Q: Which surface of the target does the binder cover?

A: The surface is a patch where acidic side chains surround a few hydrophobic ones, formed by helices, strands and the loops between them. It belongs to a BrnT family toxin from Fuerstiella, and the sequence shown may be one domain of it. The binder is a nanobody, numbered here sequentially along its chain. Nothing here was measured: the structures and every effect on binding are a model's predictions.

Target sequence: MSWDSIIWDFEAGGNVDKVHEHGLTQDDVENALIDPVSHGISRSSGRDIIWGFALDGRLIAVPYDEIDEFTVKPVTAWYDED

Starting nanobody: EVQLVESGGGLVQTGGSLRLSCTASGSISSFYVMGWYRQVPGTQYELVAGISSSGNIKYEDSVKGRFTISRDNAKNTLYLQMNSLKPEDTGMYYCAGRDRETGKKSWGQGTQVTVSS

In silico complex, binder last:
Amino acid sequence: MSWDSIIWDFEAGGNVDKVHEHGLTQDDVENALIDPVSHGISRSSGRDIIWGFALDGRLIAVPYDEIDEFTVKPVTAWYDED
Amino acid sequence: EVQLVESGGGLVQTGGSLRLSCTASGSISSFYVMGWYRQVPGTQYELVAGISSSGNIKYEDSVKGRFTISRDNAKNTLYLQMNSLKPEDTGMYYCAGRDRETGKKSWGQGTQVTVSS
């Protein structure tokens, strides 16, 4: 997967807020997206999910929308470690 | 499996500086992310600073502006420059990384940092 840009929405209720609600930063999410561990598909929504590491070394899940072949928009992200 | 060895710890007065090194037995690009962690005995590990393979960096709030994480890929070495040291920085410092092959965290054995008043 090779993306040139990641879309961040700073308005109330946007994906920046959603990521921050889980204690993550945009940099954490961007690292997972550009250096993923694995990829999957949500059974409930059909949305793509990337798993990768946040900068603190903890595993995170990042559901996202592919806007075009070079652009993605994260929906949210959360810590997904055991 | 890549091994990690820390060095550079020691005793230093408040306001002093130390530079920690973490040398890998192989390429440090074999990690998704590397970092420095610290522990006072009897407590949990605390992230001090992390760096991804792409160069993204995170600092724990209490060290921001005083500590600098960096790496030298050619020497397979991760660094932590610690300036303006305080007694609360005292602890055992560990280098760790998320190994790409196993997904597990590989830890060094630690280096002691002691900051006196």

Q: How does the starting nanobody sit on that patch?

A: In CDR1, Y32 packs against the target's D35, V37 and F53, and V33 against F53 and L55. In CDR2, S52 and S53 hydrogen-bond to N31 and D35, N56 packs on L55, and K58 pairs with D28. In CDR3, R98 lies on F53 and G57, while R100 forms a salt bridge with D35. Framework residues Y37 and L47 both meet D56. This is the first working design.

## Step 1: K58L

Q: K58, in CDR2, forms a salt bridge with the target's D28 and packs on L55. What does a leucine do there?

A: The K58L mutation is predicted to be strongly harmful, so the working design keeps its lysine. The model finds no reliable placement for the variant, so its new contacts cannot be read. Leucine has no charge to offer D28, which may be part of the problem.

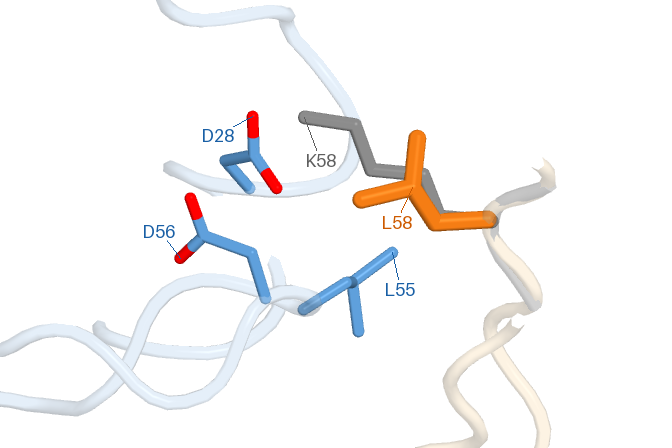
K58L laid onto the earlier design's pose, with the old side chain gray, the new one orange and the target's D28, L55 and D56 blue. Only one of the repeated predictions is pictured each time, with dashes for its possible hydrogen bonds; the text counts only contacts that most of the models share.

## Step 2: Y32D

Q: Y32, in CDR1, packs on the target's D35, V37 and F53. What if it becomes an aspartate?

A: Y32D is computed to be highly unfavorable, and the tyrosine stays. No trustworthy pose emerges for the variant. Aspartate is small and negatively charged, so it probably suits neither the hydrophobic V37 and F53 nor the acidic D35.

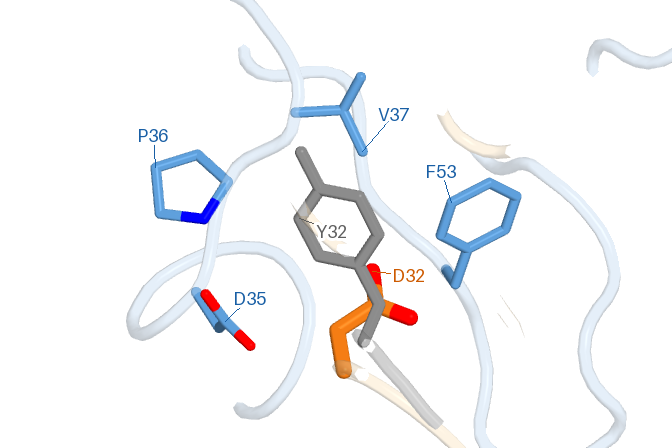
Y32D laid onto the earlier design's pose, with the target's D35, P36, V37 and F53.

## Step 3: S54I

Q: S54, in CDR2, only grazes the target's N31 and I34. How does an isoleucine fare?

A: S54I is predicted to be beneficial and enters the working design. The new side chain packs against both N31 and I34, where the serine made little contact. The larger, hydrophobic isoleucine likely suits I34 better. In the same model K58 loses its salt bridge with D28, a loss that does not cancel the predicted gain.

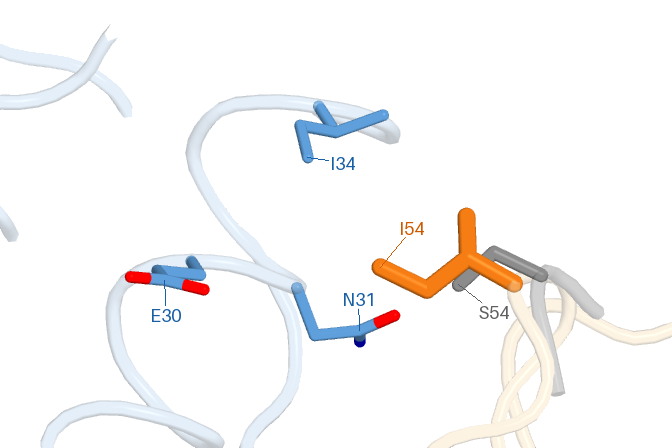
S54I beside the target's E30, N31 and I34.

## Step 4: R100D

Q: R100, in CDR3, forms a salt bridge with the target's D35. What happens if its charge is reversed?

A: The R100D mutation is predicted to destabilize the complex severely, and the arginine is kept. The variant has no dependable modelled pose. Two aspartates facing each other would be expected to repel, in place of the original attraction.

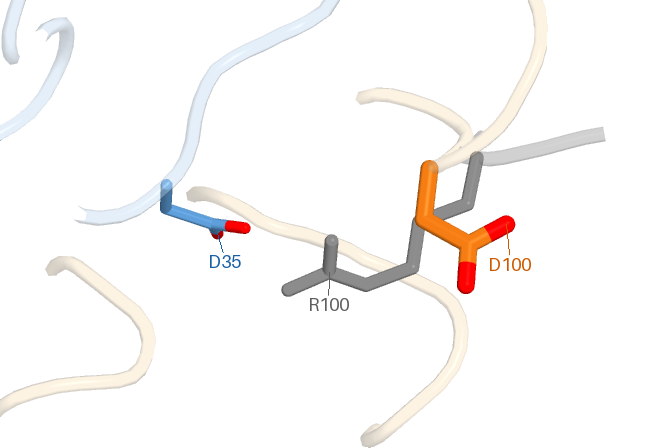
R100D laid onto the earlier design's pose, with the target's D35.

## Step 5: R100K

Q: Can lysine, which is also positively charged, stand in for R100 opposite the target's D35?

A: With R100K the modelled interaction gets much weaker, and the working design is unchanged. The model cannot place this variant with confidence either, so the fate of the salt bridge is unclear. Positive charge alone seems not to be enough here.

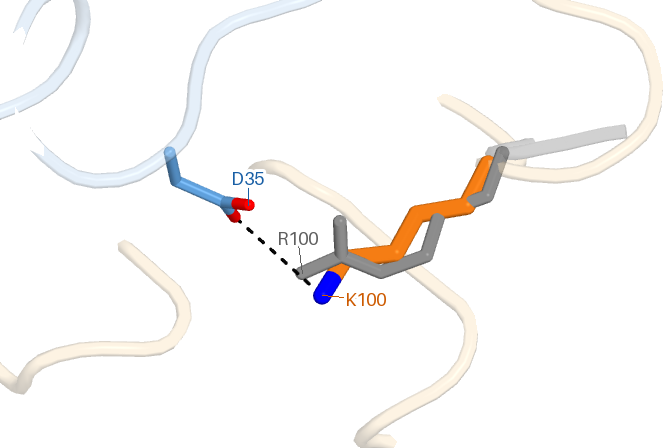
R100K beside the target's D35.

## Step 6: Y32V

Q: Back at Y32, which packs on the target's D35, V37 and F53, what does a small hydrophobic valine do?

A: Y32V is predicted to be very deleterious, so the tyrosine remains. Again no firm pose is available to show what the valine touches. Valine is hydrophobic but much smaller and not aromatic, so it probably cannot fill the tyrosine's place.

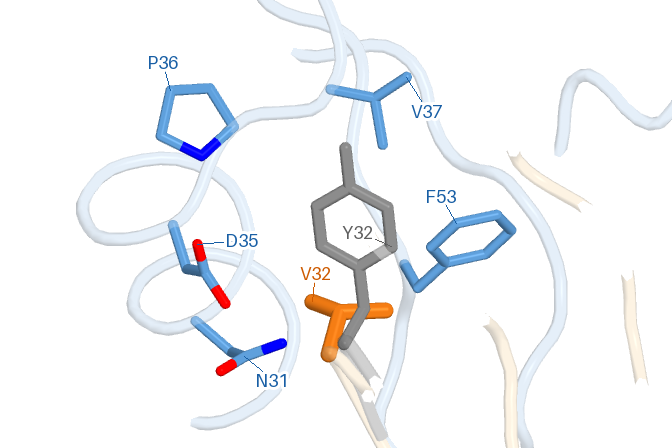
Y32V laid onto the earlier design's pose, with the target's N31, D35, P36, V37 and F53.

## Step 7: N56M

Q: N56, in CDR2, now packs on the target's D27 and L55. What does methionine change?

A: The N56M mutation is predicted to stabilize the complex, and it is carried forward. Methionine keeps the packing on D27 and L55 and extends it to N31. Its longer, less polar side chain plausibly offers more surface for packing, especially against L55.

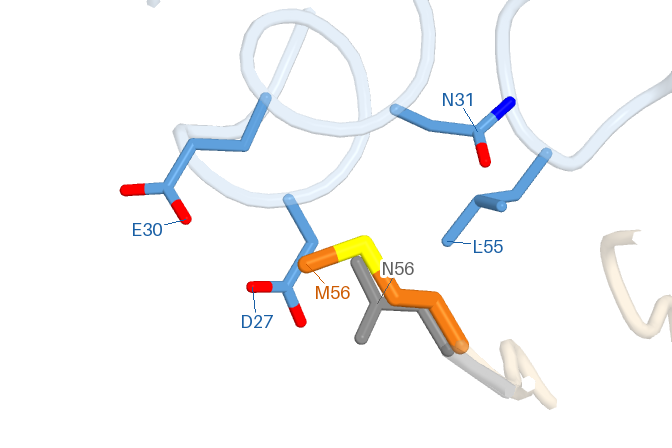
N56M beside the target's D27, E30, N31 and L55.

## Step 8: Y32E

Q: Does glutamate, longer than aspartate, work in place of Y32 against the target's D35, V37 and F53?

A: Y32E is predicted to be strongly harmful, and the working design stays as it was. The model offers no credible arrangement for it. The extra length still brings a negative charge toward D35, which is likely unwelcome.

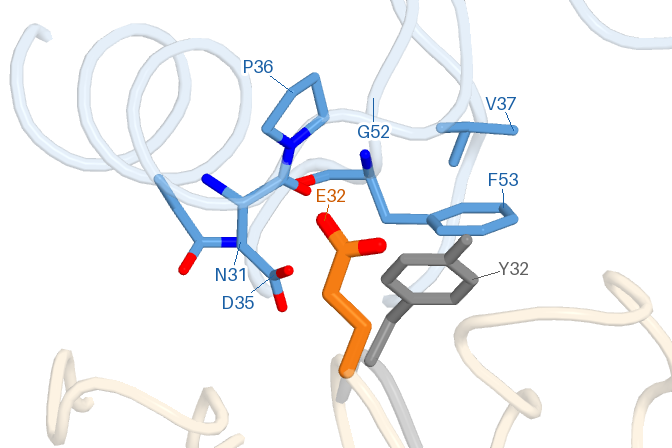
Y32E laid onto the earlier design's pose, with the target's N31, D35, P36, V37, G52 and F53.

## Step 9: G103D

Q: G103, in CDR3, lies at the edge of the contact, just reaching the target's F53. What does an aspartate add?

A: G103D is computed to be unfavorable, and the glycine is retained. The aspartate makes only slight contact with V37 and F53. A charged side chain probably gains little beside these hydrophobic residues.

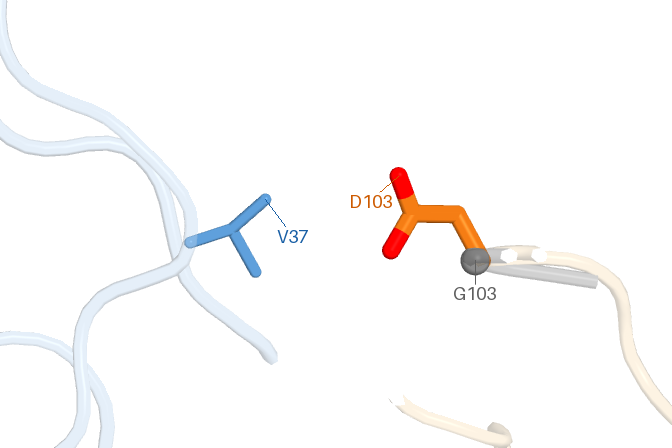
G103D beside the target's V37.

## Step 10: G50D

Q: G50, in CDR2, has only a light contact with the target's L55. Is there room for an aspartate?

A: The modelled interaction gets far weaker with G50D, so the glycine stays. The variant's pose is too uncertain to interpret. Glycine has no side chain, and the added bulk and charge may both be poorly tolerated.

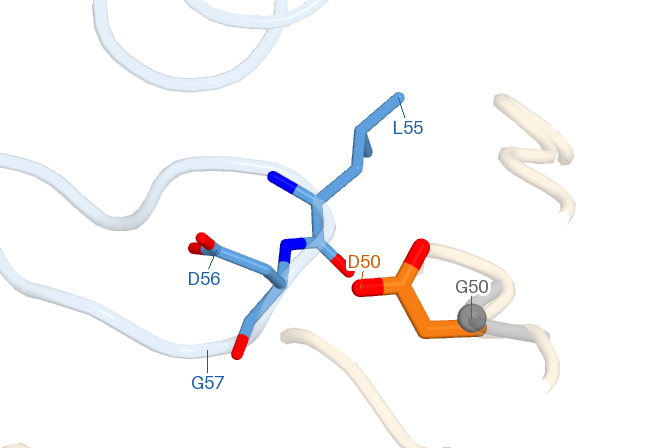
G50D laid onto the earlier design's pose, with the target's L55, D56 and G57.

## Step 11: R100H

Q: What if R100, paired with the target's D35, becomes a histidine?

A: R100H is predicted to be very harmful, and it is not kept. Here the contacts can be read: histidine hydrogen-bonds to D35, but the salt bridge is gone. The binder's R98 also stops packing on G57. A hydrogen bond without the full charge pairing is probably a poor substitute.

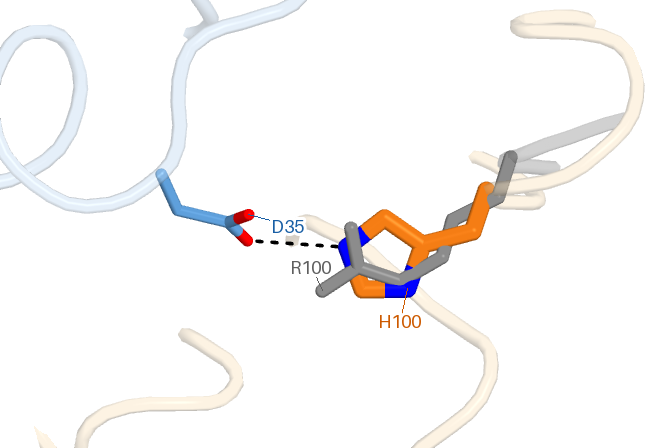
R100H beside the target's D35.

## Step 12: G103L

Q: G103 barely meets the target's F53. What does a leucine do at this CDR3 position?

A: The G103L mutation is predicted to be helpful and joins the working design. The leucine packs on V37, a contact the glycine did not make. Pairing one hydrophobic side chain with another is the likely benefit.

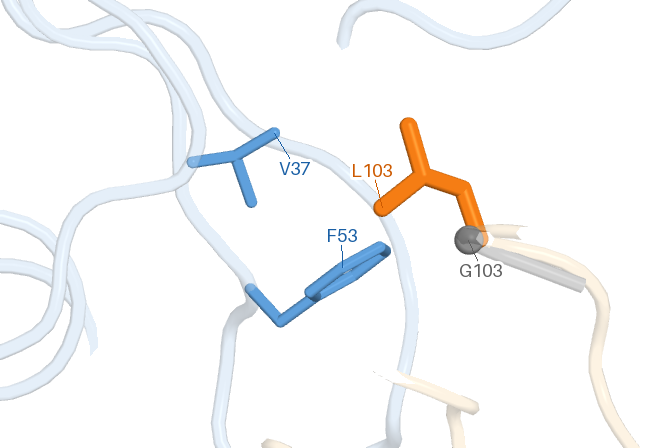
G103L beside the target's V37 and F53.

## Step 13: G50F

Q: G50 sits lightly near the target's L55. Could a large aromatic phenylalanine use that neighbor?

A: G50F is predicted to destabilize the complex by a wide margin, and the glycine is kept. No convincing pose is found. The phenylalanine is hydrophobic like L55, but it is probably too bulky for this position.

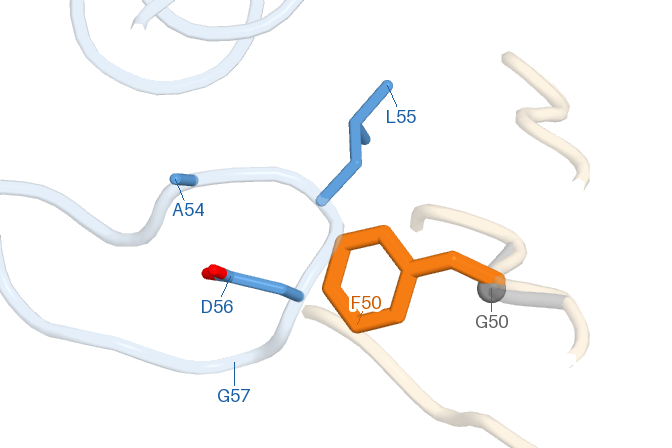
G50F laid onto the earlier design's pose, with the target's A54, L55, D56 and G57.

## Step 14: Y32R

Q: The target's D35 is acidic. Does a positively charged arginine improve on Y32?

A: Y32R is computed to be highly unfavorable, so the working design does not change. Yet the contacts look rich: the arginine forms a salt bridge with D35, hydrogen-bonds to the backbone of D35 and P36, and still packs on V37 and F53. The binder's V33 also gains packing on G57. The contacts do not explain the result, though the loss of the aromatic ring may matter.

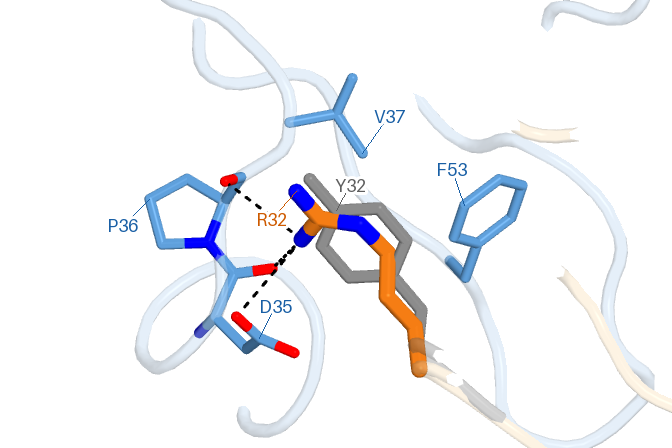
Y32R beside the target's D35, P36, V37 and F53.

## Step 15: R100Y

Q: Can a tyrosine replace R100 opposite the target's D35?

A: The R100Y mutation is predicted to be strongly deleterious, and the arginine stays. Tyrosine hydrogen-bonds to D35 and packs on it, while the binder's V33 and I54 gain packing on G57 and N31. What disappears is the salt bridge, which the neutral tyrosine cannot form and whose loss probably outweighs the gains.

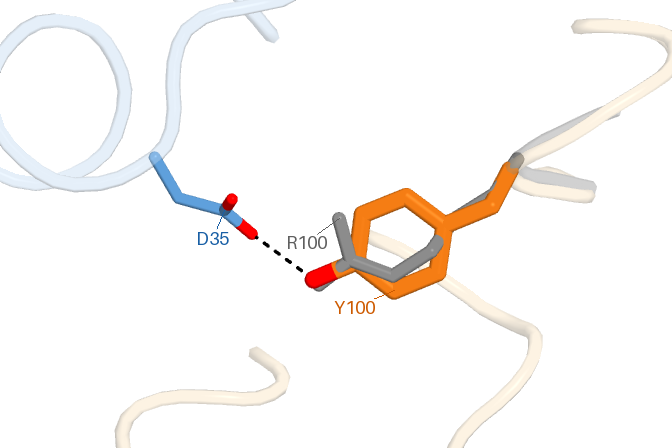
R100Y beside the target's D35.

## Step 16: V33Y

Q: V33, in CDR1, packs on the target's L55. What does a much larger tyrosine bring?

A: V33Y is predicted to be very harmful, and the valine is kept. The tyrosine packs on F53 and G57 and hydrogen-bonds to the backbone of G57, and K58 gains packing on D56. In exchange, Y37 loses its hydrogen bond to the backbone of D56, and R98 loses both its packing on G57 and a salt bridge with E81. The bulkier side chain probably disturbs these neighbors.

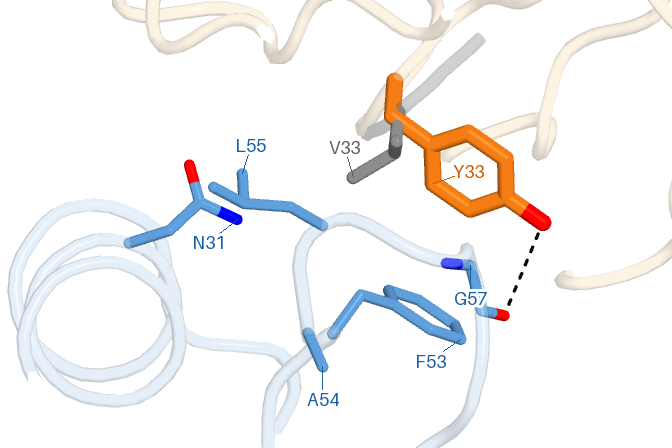
V33Y beside the target's N31, F53, A54, L55 and G57.

## Step 17: Y32N

Q: Can a small, polar asparagine take over from Y32 against the target's D35, V37 and F53?

A: With Y32N, the modelled interaction gets much weaker, and the tyrosine remains. Asparagine hydrogen-bonds to N31 and to D35, including its backbone, and still packs on F53, but contact with V37 is lost. These polar contacts probably do not make up for the tyrosine's large aromatic surface.

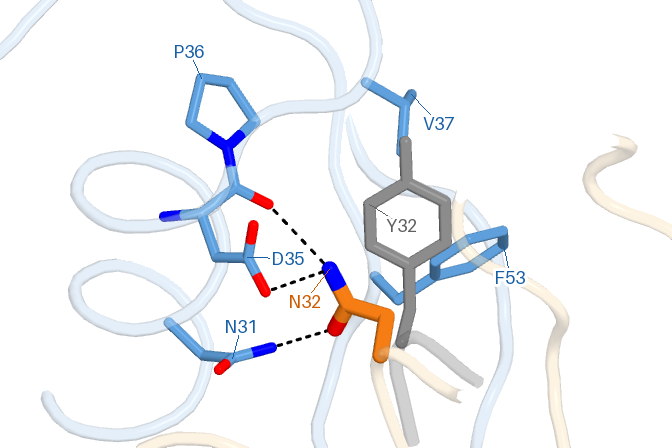
Y32N beside the target's N31, D35, P36, V37 and F53.

Q: Which design comes out best overall?

A: It is the working design reached with G103L, which carries S54I, N56M and G103L together. It is predicted to bind far better than the starting nanobody, with a confidently modelled interface.

Final nanobody: EVQLVESGGGLVQTGGSLRLSCTASGSISSFYVMGWYRQVPGTQYELVAGISSIGMIKYEDSVKGRFTISRDNAKNTLYLQMNSLKPEDTGMYYCAGRDRETLKKSWGQGTQVTVSS

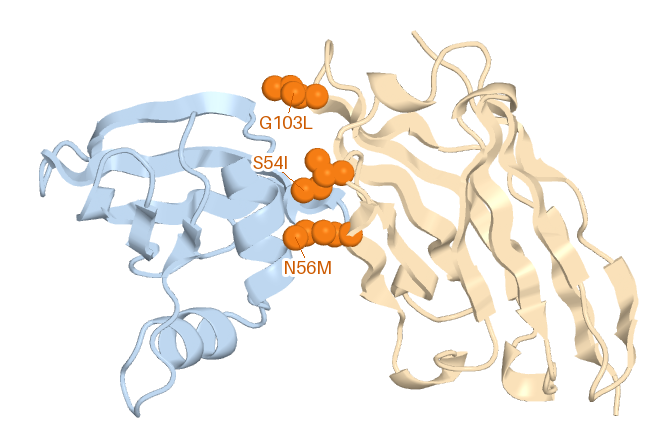
The whole final complex, with the target pale blue, the binder pale orange and the side chains that differ from the start as orange spheres.

Q: What does this target want from a binder?

A: The predictions favor an aromatic tyrosine at binder position 32, against the target's D35, V37 and F53. Acidic, small hydrophobic, small polar and positively charged replacements all fare much worse. They also favor arginine at 100, facing D35: lysine, histidine, tyrosine and aspartate all fall well short, so neither charge nor a hydrogen bond alone seems sufficient.

Around these two anchors, hydrophobic side chains are predicted to help where the starting contacts were thin or polar: isoleucine at 54 near I34, methionine at 56 near L55, and leucine at 103 near V37. An aspartate at 103 is unfavorable.

Position 50 appears to need glycine, since both a charged and a bulky aromatic side chain are predicted to be very harmful. Valine at 33 and lysine at 58 are also best left alone, though each rests on a single replacement. The lysine's role is less clear, because its salt bridge with D28 vanishes when S54I arrives and the prediction still improves.

The predictions advise against placing acidic groups near D35, adding bulk at tight positions, and judging a mutation by its new contacts alone: Y32R gains several and is still computed to be much worse.